Mutating a minibinder against an Rrf2 family regulator

Our target was an Rrf2 family transcriptional regulator from Spirochaetota, with this sequence: MRITTKGRYALKAILFLAKYHDGSPISIKEISSAEHISPEFLEQLFFKLKKAQIISSVRGPGGGFSLSKDLNTISVKDVFDAVGEGLDLTPCTSCDDDTPACVNQEECLSYDVWKAAADQIQGFFGTLSLKNILDGNVRNFFDPEKELN

The binder started out as follows: SREEIIEEMKEVAEDFIDFIMDAIKDTNDDDDFAFFYDDIKKEIKKLFDRIFKLFNKIFSKNG

A model of the two together, with the target as the first chain:
């Protein structure tokens, strides 16, 4: 599994922002102190989250960051995509210049299996909103009857 | 090497469960979290059950 510090800390920071905002922006210093993440690393993550329009910034005294969207419209996948957190589970990657991916059937079968797993995991993250996490409501993520009403 | 792939995916499943539970535990109080924790665990188990069904289907075509 290649969930890195980038994805982990981005999720922790934005959940803190979502949980403790009261209509006022929250500073990097507050988040850094609460979640124990270096301010420099948080600035990098929040730059990317701002670029993805997930958060917005307020300059000046009392400034900081706030959410740009409703909590139910921001998924874990959206956060991971914004900060460049890839879910590459395959042992054989196309970024390895030594060989093309899947040069034989056994390796292609392994790639197909890991690709299917990665797709399922990314789908799960796409259905998991920040509101679901904060409200403690994650039932029905893969319940087909939920869509039937 | 099907057995090796299955064992590697079991380790991935355990790491994934640990990751999600840590992220959720940090944002919720322990007492209110108990039911939420069970619900998340069930959903993650359904996810990996689905993944292992895909593994078996792919393996059956080649073996």
């Amino acid at each position: 599994m290649r969930i890195t510090t980038k994805g982990r800390y981005a999720l922790k920071a934005i959940l803190f922002l979502a949980k403790y905002h009261d209509g006022s922006p929250i500073s990097i210093k507050e988040i850094s102190s609460a979640e124990h993440i270096s301010p420099e690393f948080l600035e990098q993550l929040f730059f990317k989250l701002k670029k993805a329009q997930i958060i917005s910034s307020v300059r000046g005294p009392g400034g900081g960051f706030s959410l740009s969207k409703d909590l139910n419209t921001i998924s874990v996948k959206d956060v991971f995509d914004a900060v460049g957190e890839g879910l590459d589970l395959t042992p054989c990657t196309s970024c390895d210049d030594d060989t093309p991916a899947c040069v034989n059937q056994e390796e292609c079968l392994s790639y197909d299996v890991w690709k299917a797993a990665a797709d399922q995991i990314q789908g799960f993250f796409g259905t998991l909103s920040l509101k679901n996490i904060l409200d403690g409501n994650v039932r029905n993520f893969f319940d087909p009857e939920k869509e039937l009403n | 090497s099907r057995e090796e792939i299955i064992e590697e995916m079991k380790e991935v499943a355990e790491d994934f469960i640990d990751f999600i539970m840590d992220a959720i535990k940090d944002t919720n109080d322990d007492d209110d979290f108990a039911f939420f924790y069970d619900d998340i665990k069930k959903e993650i188990k359904k996810l990996f059950d689905r993944i292992f069904k895909l593994f078996n289907k792919i393996f059956s075509k080649n073996g």

Every structure and binding effect here was computed, and would need an experiment to confirm it.

The first design changed the binder's Phe59 to Tyr, and predicted affinity fell below that of the starting sequence, our incumbent. On the binder's second helix, Phe59 had rested against the target's Leu109 and Val113. A hydroxyl may be unwelcome beside those greasy side chains, but the mutant gave no reliable complex to inspect.

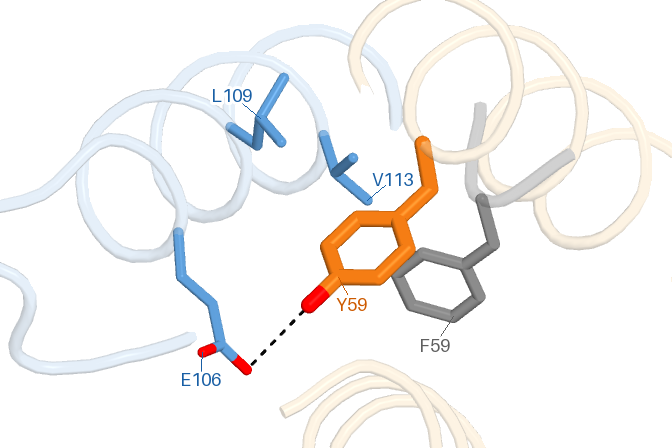
Phe59 to Tyr beside target Glu106, Leu109 and Val113, with the old side chain gray, the new one orange and target residues blue. Dashes in these pictures mark polar contacts in a single prediction; the discussion ignores those that don't recur across predictions.

According to the modelling, Ile58 to Arg decreased binding. The isoleucine had touched the target's Leu109, Asp112 and Val113. Arginine could in principle pair with that aspartate, but no convincing arrangement emerged, which suggested that the nonpolar contact mattered more.

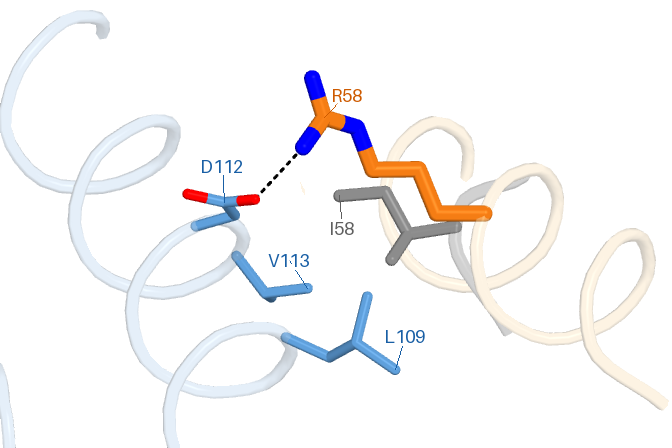
Ile58 to Arg, with target Leu109, Asp112 and Val113.

Ile40 to Tyr and Phe55 to Tyr were evaluated together, and they hurt predicted binding. Both sat on the second helix, where Ile40 had met the target's Val138, and Phe55 its Val113 and Ala117. The mutant could not be placed with confidence, and added bulk or polarity at either site could have been responsible.

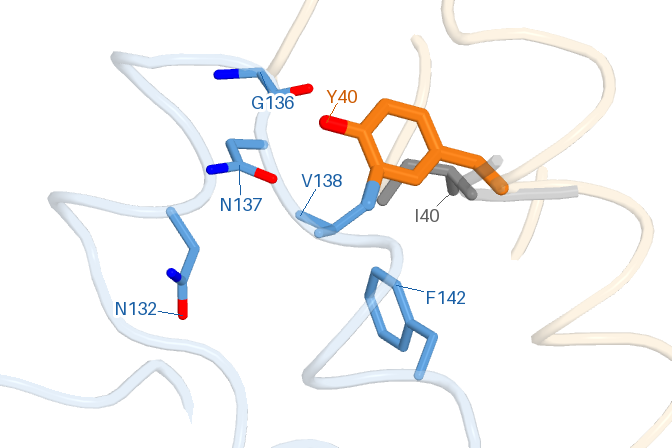
Ile40 to Tyr, with target residues including Gly136, Val138 and Phe142.

Applied to the incumbent, Met9 to Leu was predicted to disfavor binding. This first-helix methionine had lain against the target's Trp114 and Ala117. With leucine the binding mode became uncertain, perhaps because a branched side chain fitted less easily than a slender, flexible one.

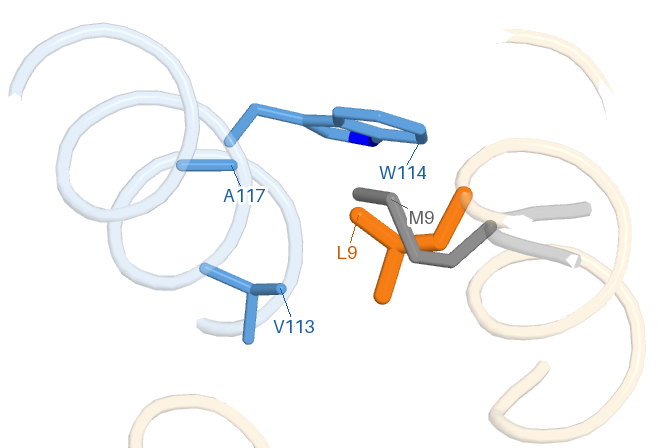
Met9 to Leu, with target Val113, Trp114 and Ala117.

In the design combining Phe16 to Leu and Phe19 to Ile, modelled recognition of the target was about equal to the incumbent's. On the first helix, Leu16 kept the target's Ile3, Ile121 and Phe125 but lost Phe124, while Ile19 kept target Ile3 and lost Arg8 and Phe80. The contacts did not explain why these losses cost so little. The starting sequence stayed the incumbent.

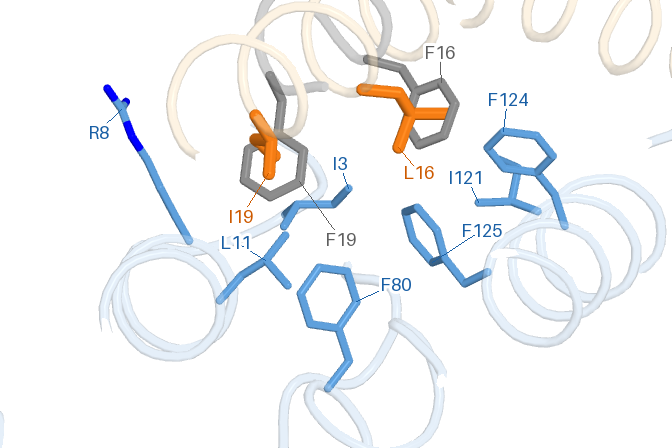
Phe16 to Leu and Phe19 to Ile, with target residues including Ile3, Arg8, Phe80 and Phe124.

Once Thr27 to Val and Phe36 to Pro were made, the predicted interaction was strengthened, and both were carried forward. Val27, late in the first helix, preserved a backbone hydrogen bond to the target's Lys19 and traded target Leu15 for Leu134. In the binder's loop, Phe36 had touched the target's Ile133, Gly136 and Val138, whereas proline reached only Gly136. Nearby, binder Ala23 gained target Leu11, and binder Asn28 lost its hydrogen bond to the backbone of target Ile133. Valine may have suited the leucines, or proline may have steadied the loop, but neither was tested alone.

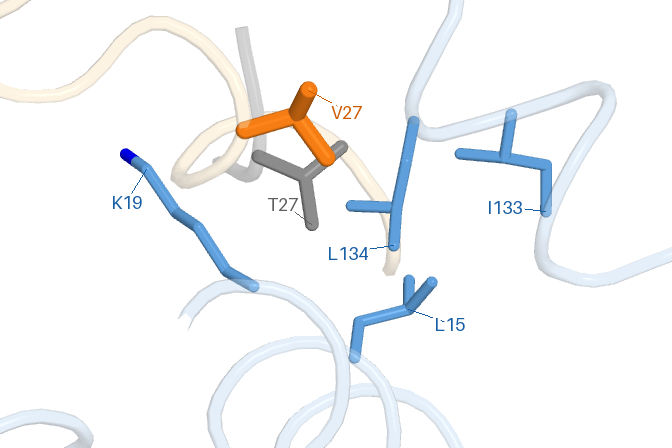
Thr27 to Val, with target Leu15, Lys19, Ile133 and Leu134.

Computed affinity after Val12 to Asn stood far below that of the new incumbent. From the first helix, valine had nestled against the target's Met1 and Trp114. Asparagine yielded no dependable complex, plausibly because burying an amide is costly without hydrogen-bond partners to replace water.

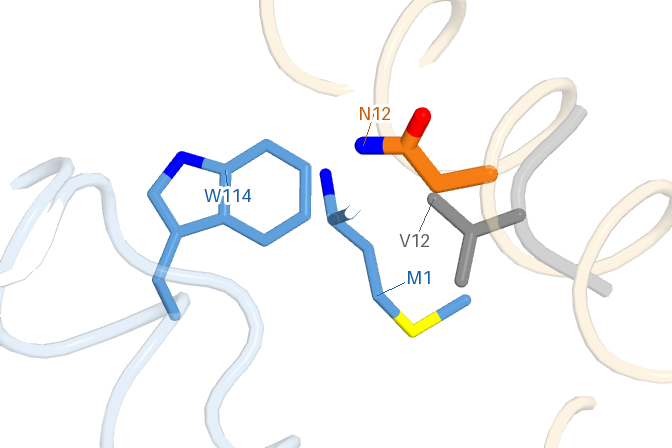
Val12 to Asn, with target Met1 and Trp114.

In the model, Arg2 to Lys left binding essentially unaffected, and it was not kept. At the start of the first helix, neither residue made lasting contact with the target, and the positive charge was conserved.

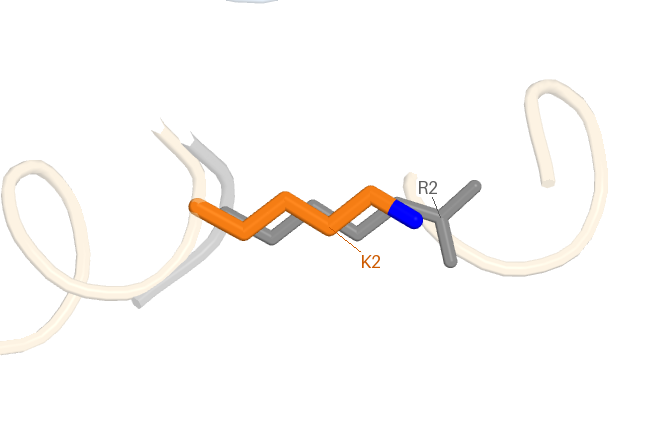
Arg2 to Lys, with no target residue near enough to draw.

When Ile44 to Ala was evaluated, it hurt predicted binding badly. This second-helix isoleucine had leaned on the target's Phe124, and with alanine no bound position could be trusted. Trimming it to a methyl group may have left a cavity at the interface or loosened the binder's own core.

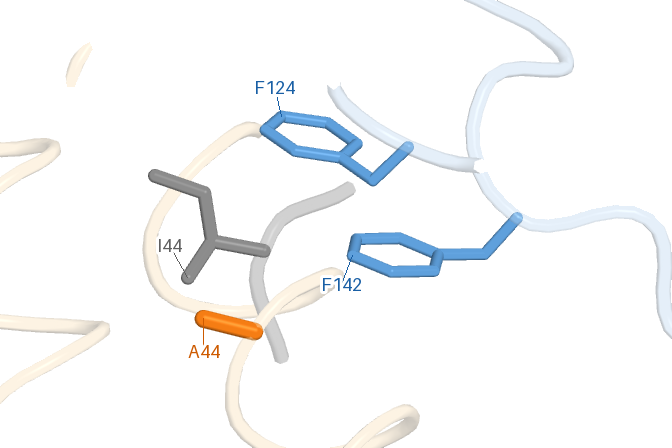
Ile44 to Ala, with target Phe124 and Phe142.

Introduced into the incumbent, Ala23 to Ile was computed to favor binding, and it was adopted. On the first helix, alanine had reached only the target's Leu11, while isoleucine also reached its Lys12. Binder Phe19 and Val27 picked up target Leu11 and Leu15, respectively, although some other contacts went. The larger side chain seemed to fill spare room along this target helix.

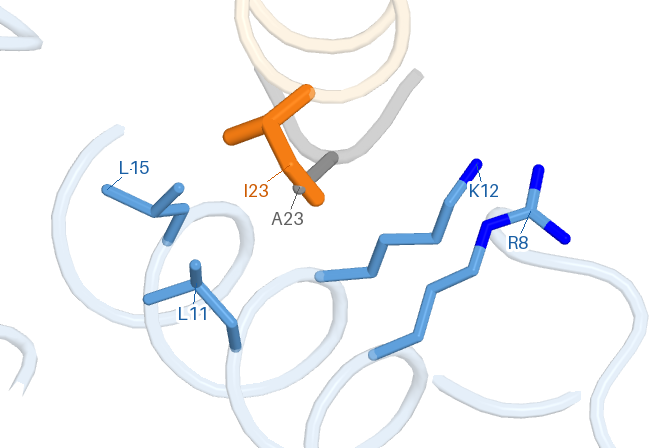
Ala23 to Ile, with target Arg8, Leu11, Lys12 and Leu15.

In the Asp15 to Glu design, predicted recognition roughly matched that of the incumbent, which stayed. Either acid at this first-helix position only grazed the target's Met1, so the extra length apparently offered little.

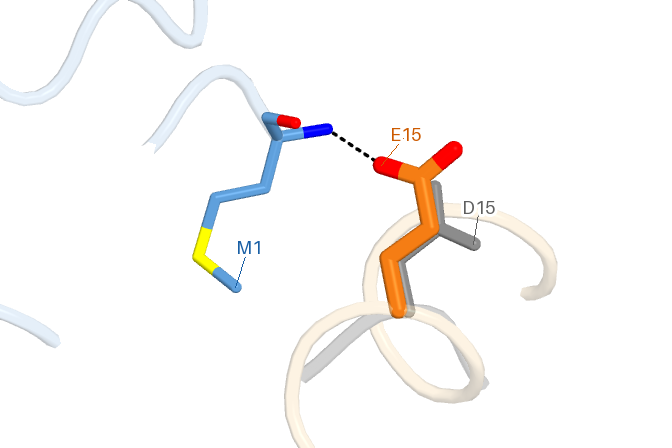
Asp15 to Glu, with target Met1.

With Asp39 to Trp and Asn62 to His in place, the modelled interaction was undermined. Early in the second helix, Trp39 kept the target's Val138 and Arg139 and added Phe142. At the far end, where asparagine had only brushed the target, His62 met its Cys108 and Leu109 and hydrogen-bonded to its Asp112. But on the first helix, binder Asp22 lost a salt bridge to target Lys12, and binder Phe19 and Ile23 also lost contacts. Gains on one helix may have come at the other's expense.

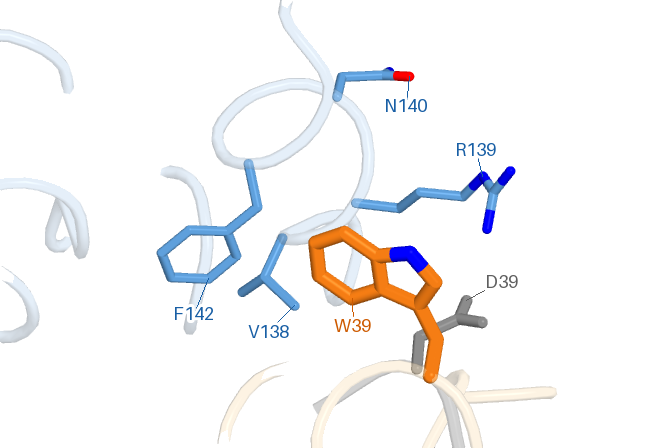
Asp39 to Trp, with target Val138, Arg139, Asn140 and Phe142.

Predicted affinity after Asn28 to His rose above the incumbent's, and this design took over. At the end of the first helix, asparagine no longer had a steady partner. Histidine restored the hydrogen bond to the backbone of target Ile133 and lay against target Leu134, probably profiting from a ring that can do both jobs. Far away, binder Ser1 gained a backbone hydrogen bond to target Glu106.

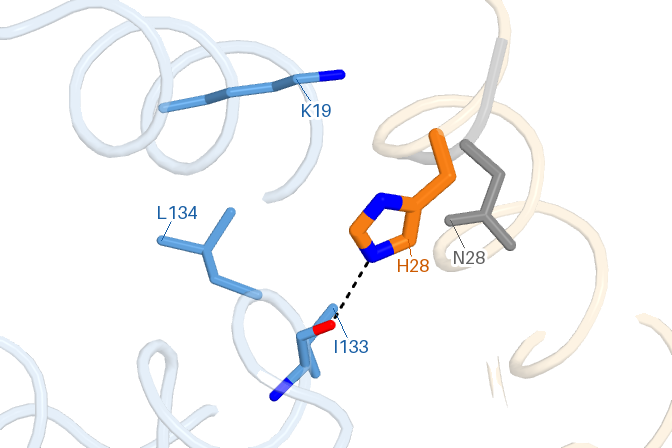
Asn28 to His, with target Lys19, Ile133 and Leu134.

According to the calculations, Ile5 to Val sharply decreased binding. Early in the first helix, isoleucine had spanned the target's Ser110, Val113 and Trp114, but valine reached only Trp114. Distant contacts went too, including binder Asp31's salt bridge to target Lys19, so losing a single carbon may have shifted the whole binder.

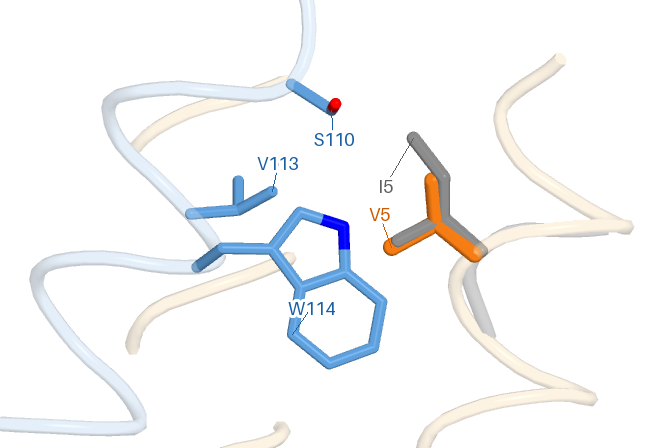
Ile5 to Val, with target Ser110, Val113 and Trp114.

On evaluation, Arg50 to Phe neither clearly helped nor hurt predicted binding, and arginine stayed. From the second helix, both side chains touched the target's Gln120 and Pro144. A salt bridge to target Glu145 became a simple contact, while binder Phe48 gained target Ile121, possibly an even trade.

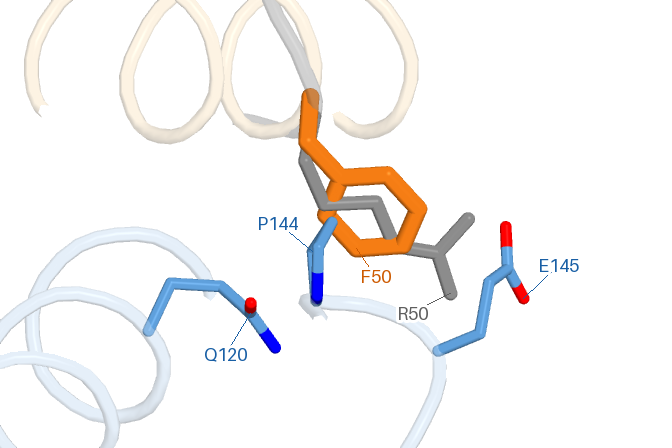
Arg50 to Phe, with target Gln120, Pro144 and Glu145.

Made in the incumbent, Asp31 to Gly was predicted to disfavor binding. This loop position gave up its salt bridge to the target's Lys19, and nearby binder Phe33 let go of target Asp135 and Gly136. Both the missing charge and a floppier loop could have contributed.

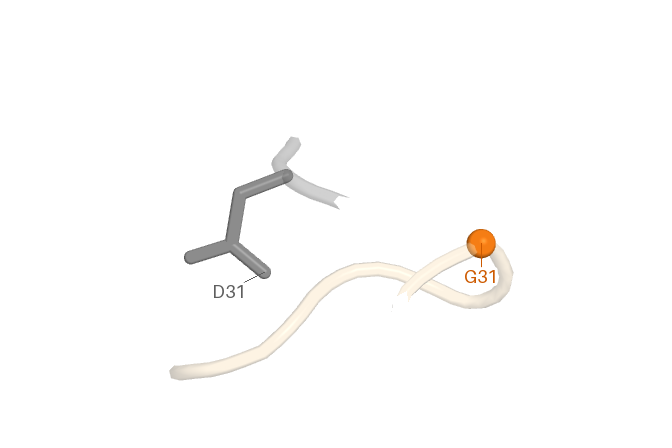
Asp31 to Gly, with the old binder laid onto the new pose and no target residue near enough to draw.

In the design carrying Phe59 to Tyr and Gly63 to Asn, computed recognition was far poorer than the incumbent's. Tyr59 still met the target's Leu109 and Val113, and the binder's terminal residue had no stable partner in either form. Among other shifts, binder Ile5 lost target Val113 and binder Ile40 lost target Phe141. This design alone could not apportion the blame.

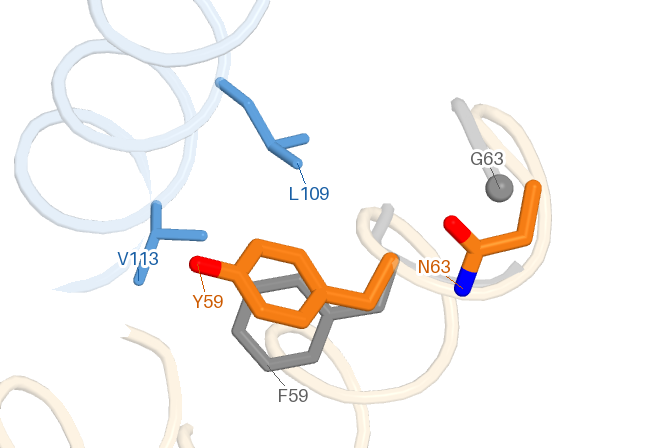
Phe59 to Tyr and Gly63 to Asn, with target Leu109 and Val113.

Once Phe59 to Tyr was made by itself in this incumbent, the predicted interaction was severely weakened, so a large loss did not require the mutation at position 63. The ring kept the target's Leu109 and Val113, but binder Ile5 again lost Val113, and binder Ser1 lost its bond to target Glu106. The hydroxyl may have disturbed the fit where the binder's two ends met the target, consistent with all three Tyr59 designs.

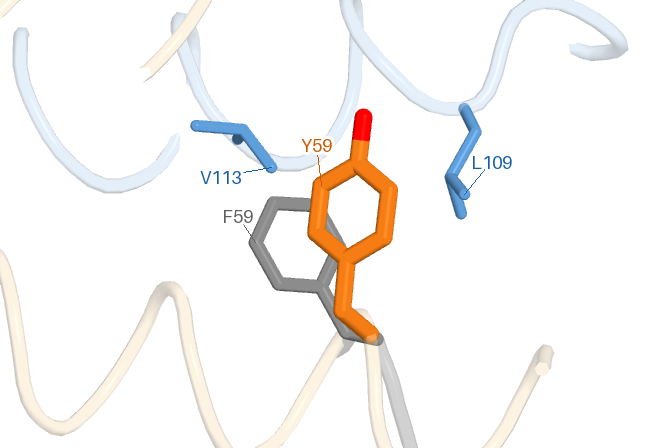
Phe59 to Tyr, with target Leu109 and Val113.

The best design overall therefore carried Ala23 to Ile, Thr27 to Val, Asn28 to His and Phe36 to Pro. It had a confidently modelled interface and was predicted to bind far better than the start. Its sequence was: SREEIIEEMKEVAEDFIDFIMDIIKDVHDDDDFAFPYDDIKKEIKKLFDRIFKLFNKIFSKNG

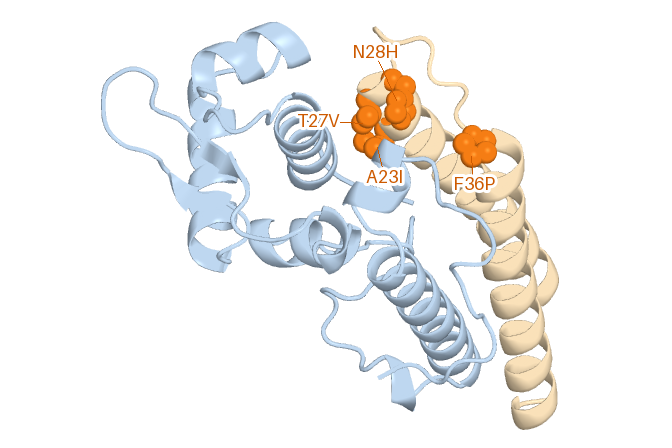
The final complex, with the target pale blue, the binder pale orange and the side chains that differ from the start as orange spheres.

So what did this target want? The predictions favored closely fitted nonpolar side chains against the target helix running through Leu109, Val113, Trp114 and Phe124. On the binder, that meant isoleucine at 5, 44 and 58, methionine at 9, valine at 12 and phenylalanine at 59. Binder positions 16 and 19 tolerated smaller hydrophobic residues together, and positions 2, 15 and 50 accepted the substitutions tried.

Around the target's Leu11, Lys19 and Leu134, the predictions favored a binder with isoleucine over alanine at 23, a hydrogen-bonding histidine at 28 and a salt-bridging aspartate at 31, along with Val27 and Pro36 as a pair. They argued most strongly against shortening the binder's Ile5 or Ile44 and against adding polar groups at 12 or 59, and they cautioned against assuming that larger side chains with new contacts would improve the interface as a whole.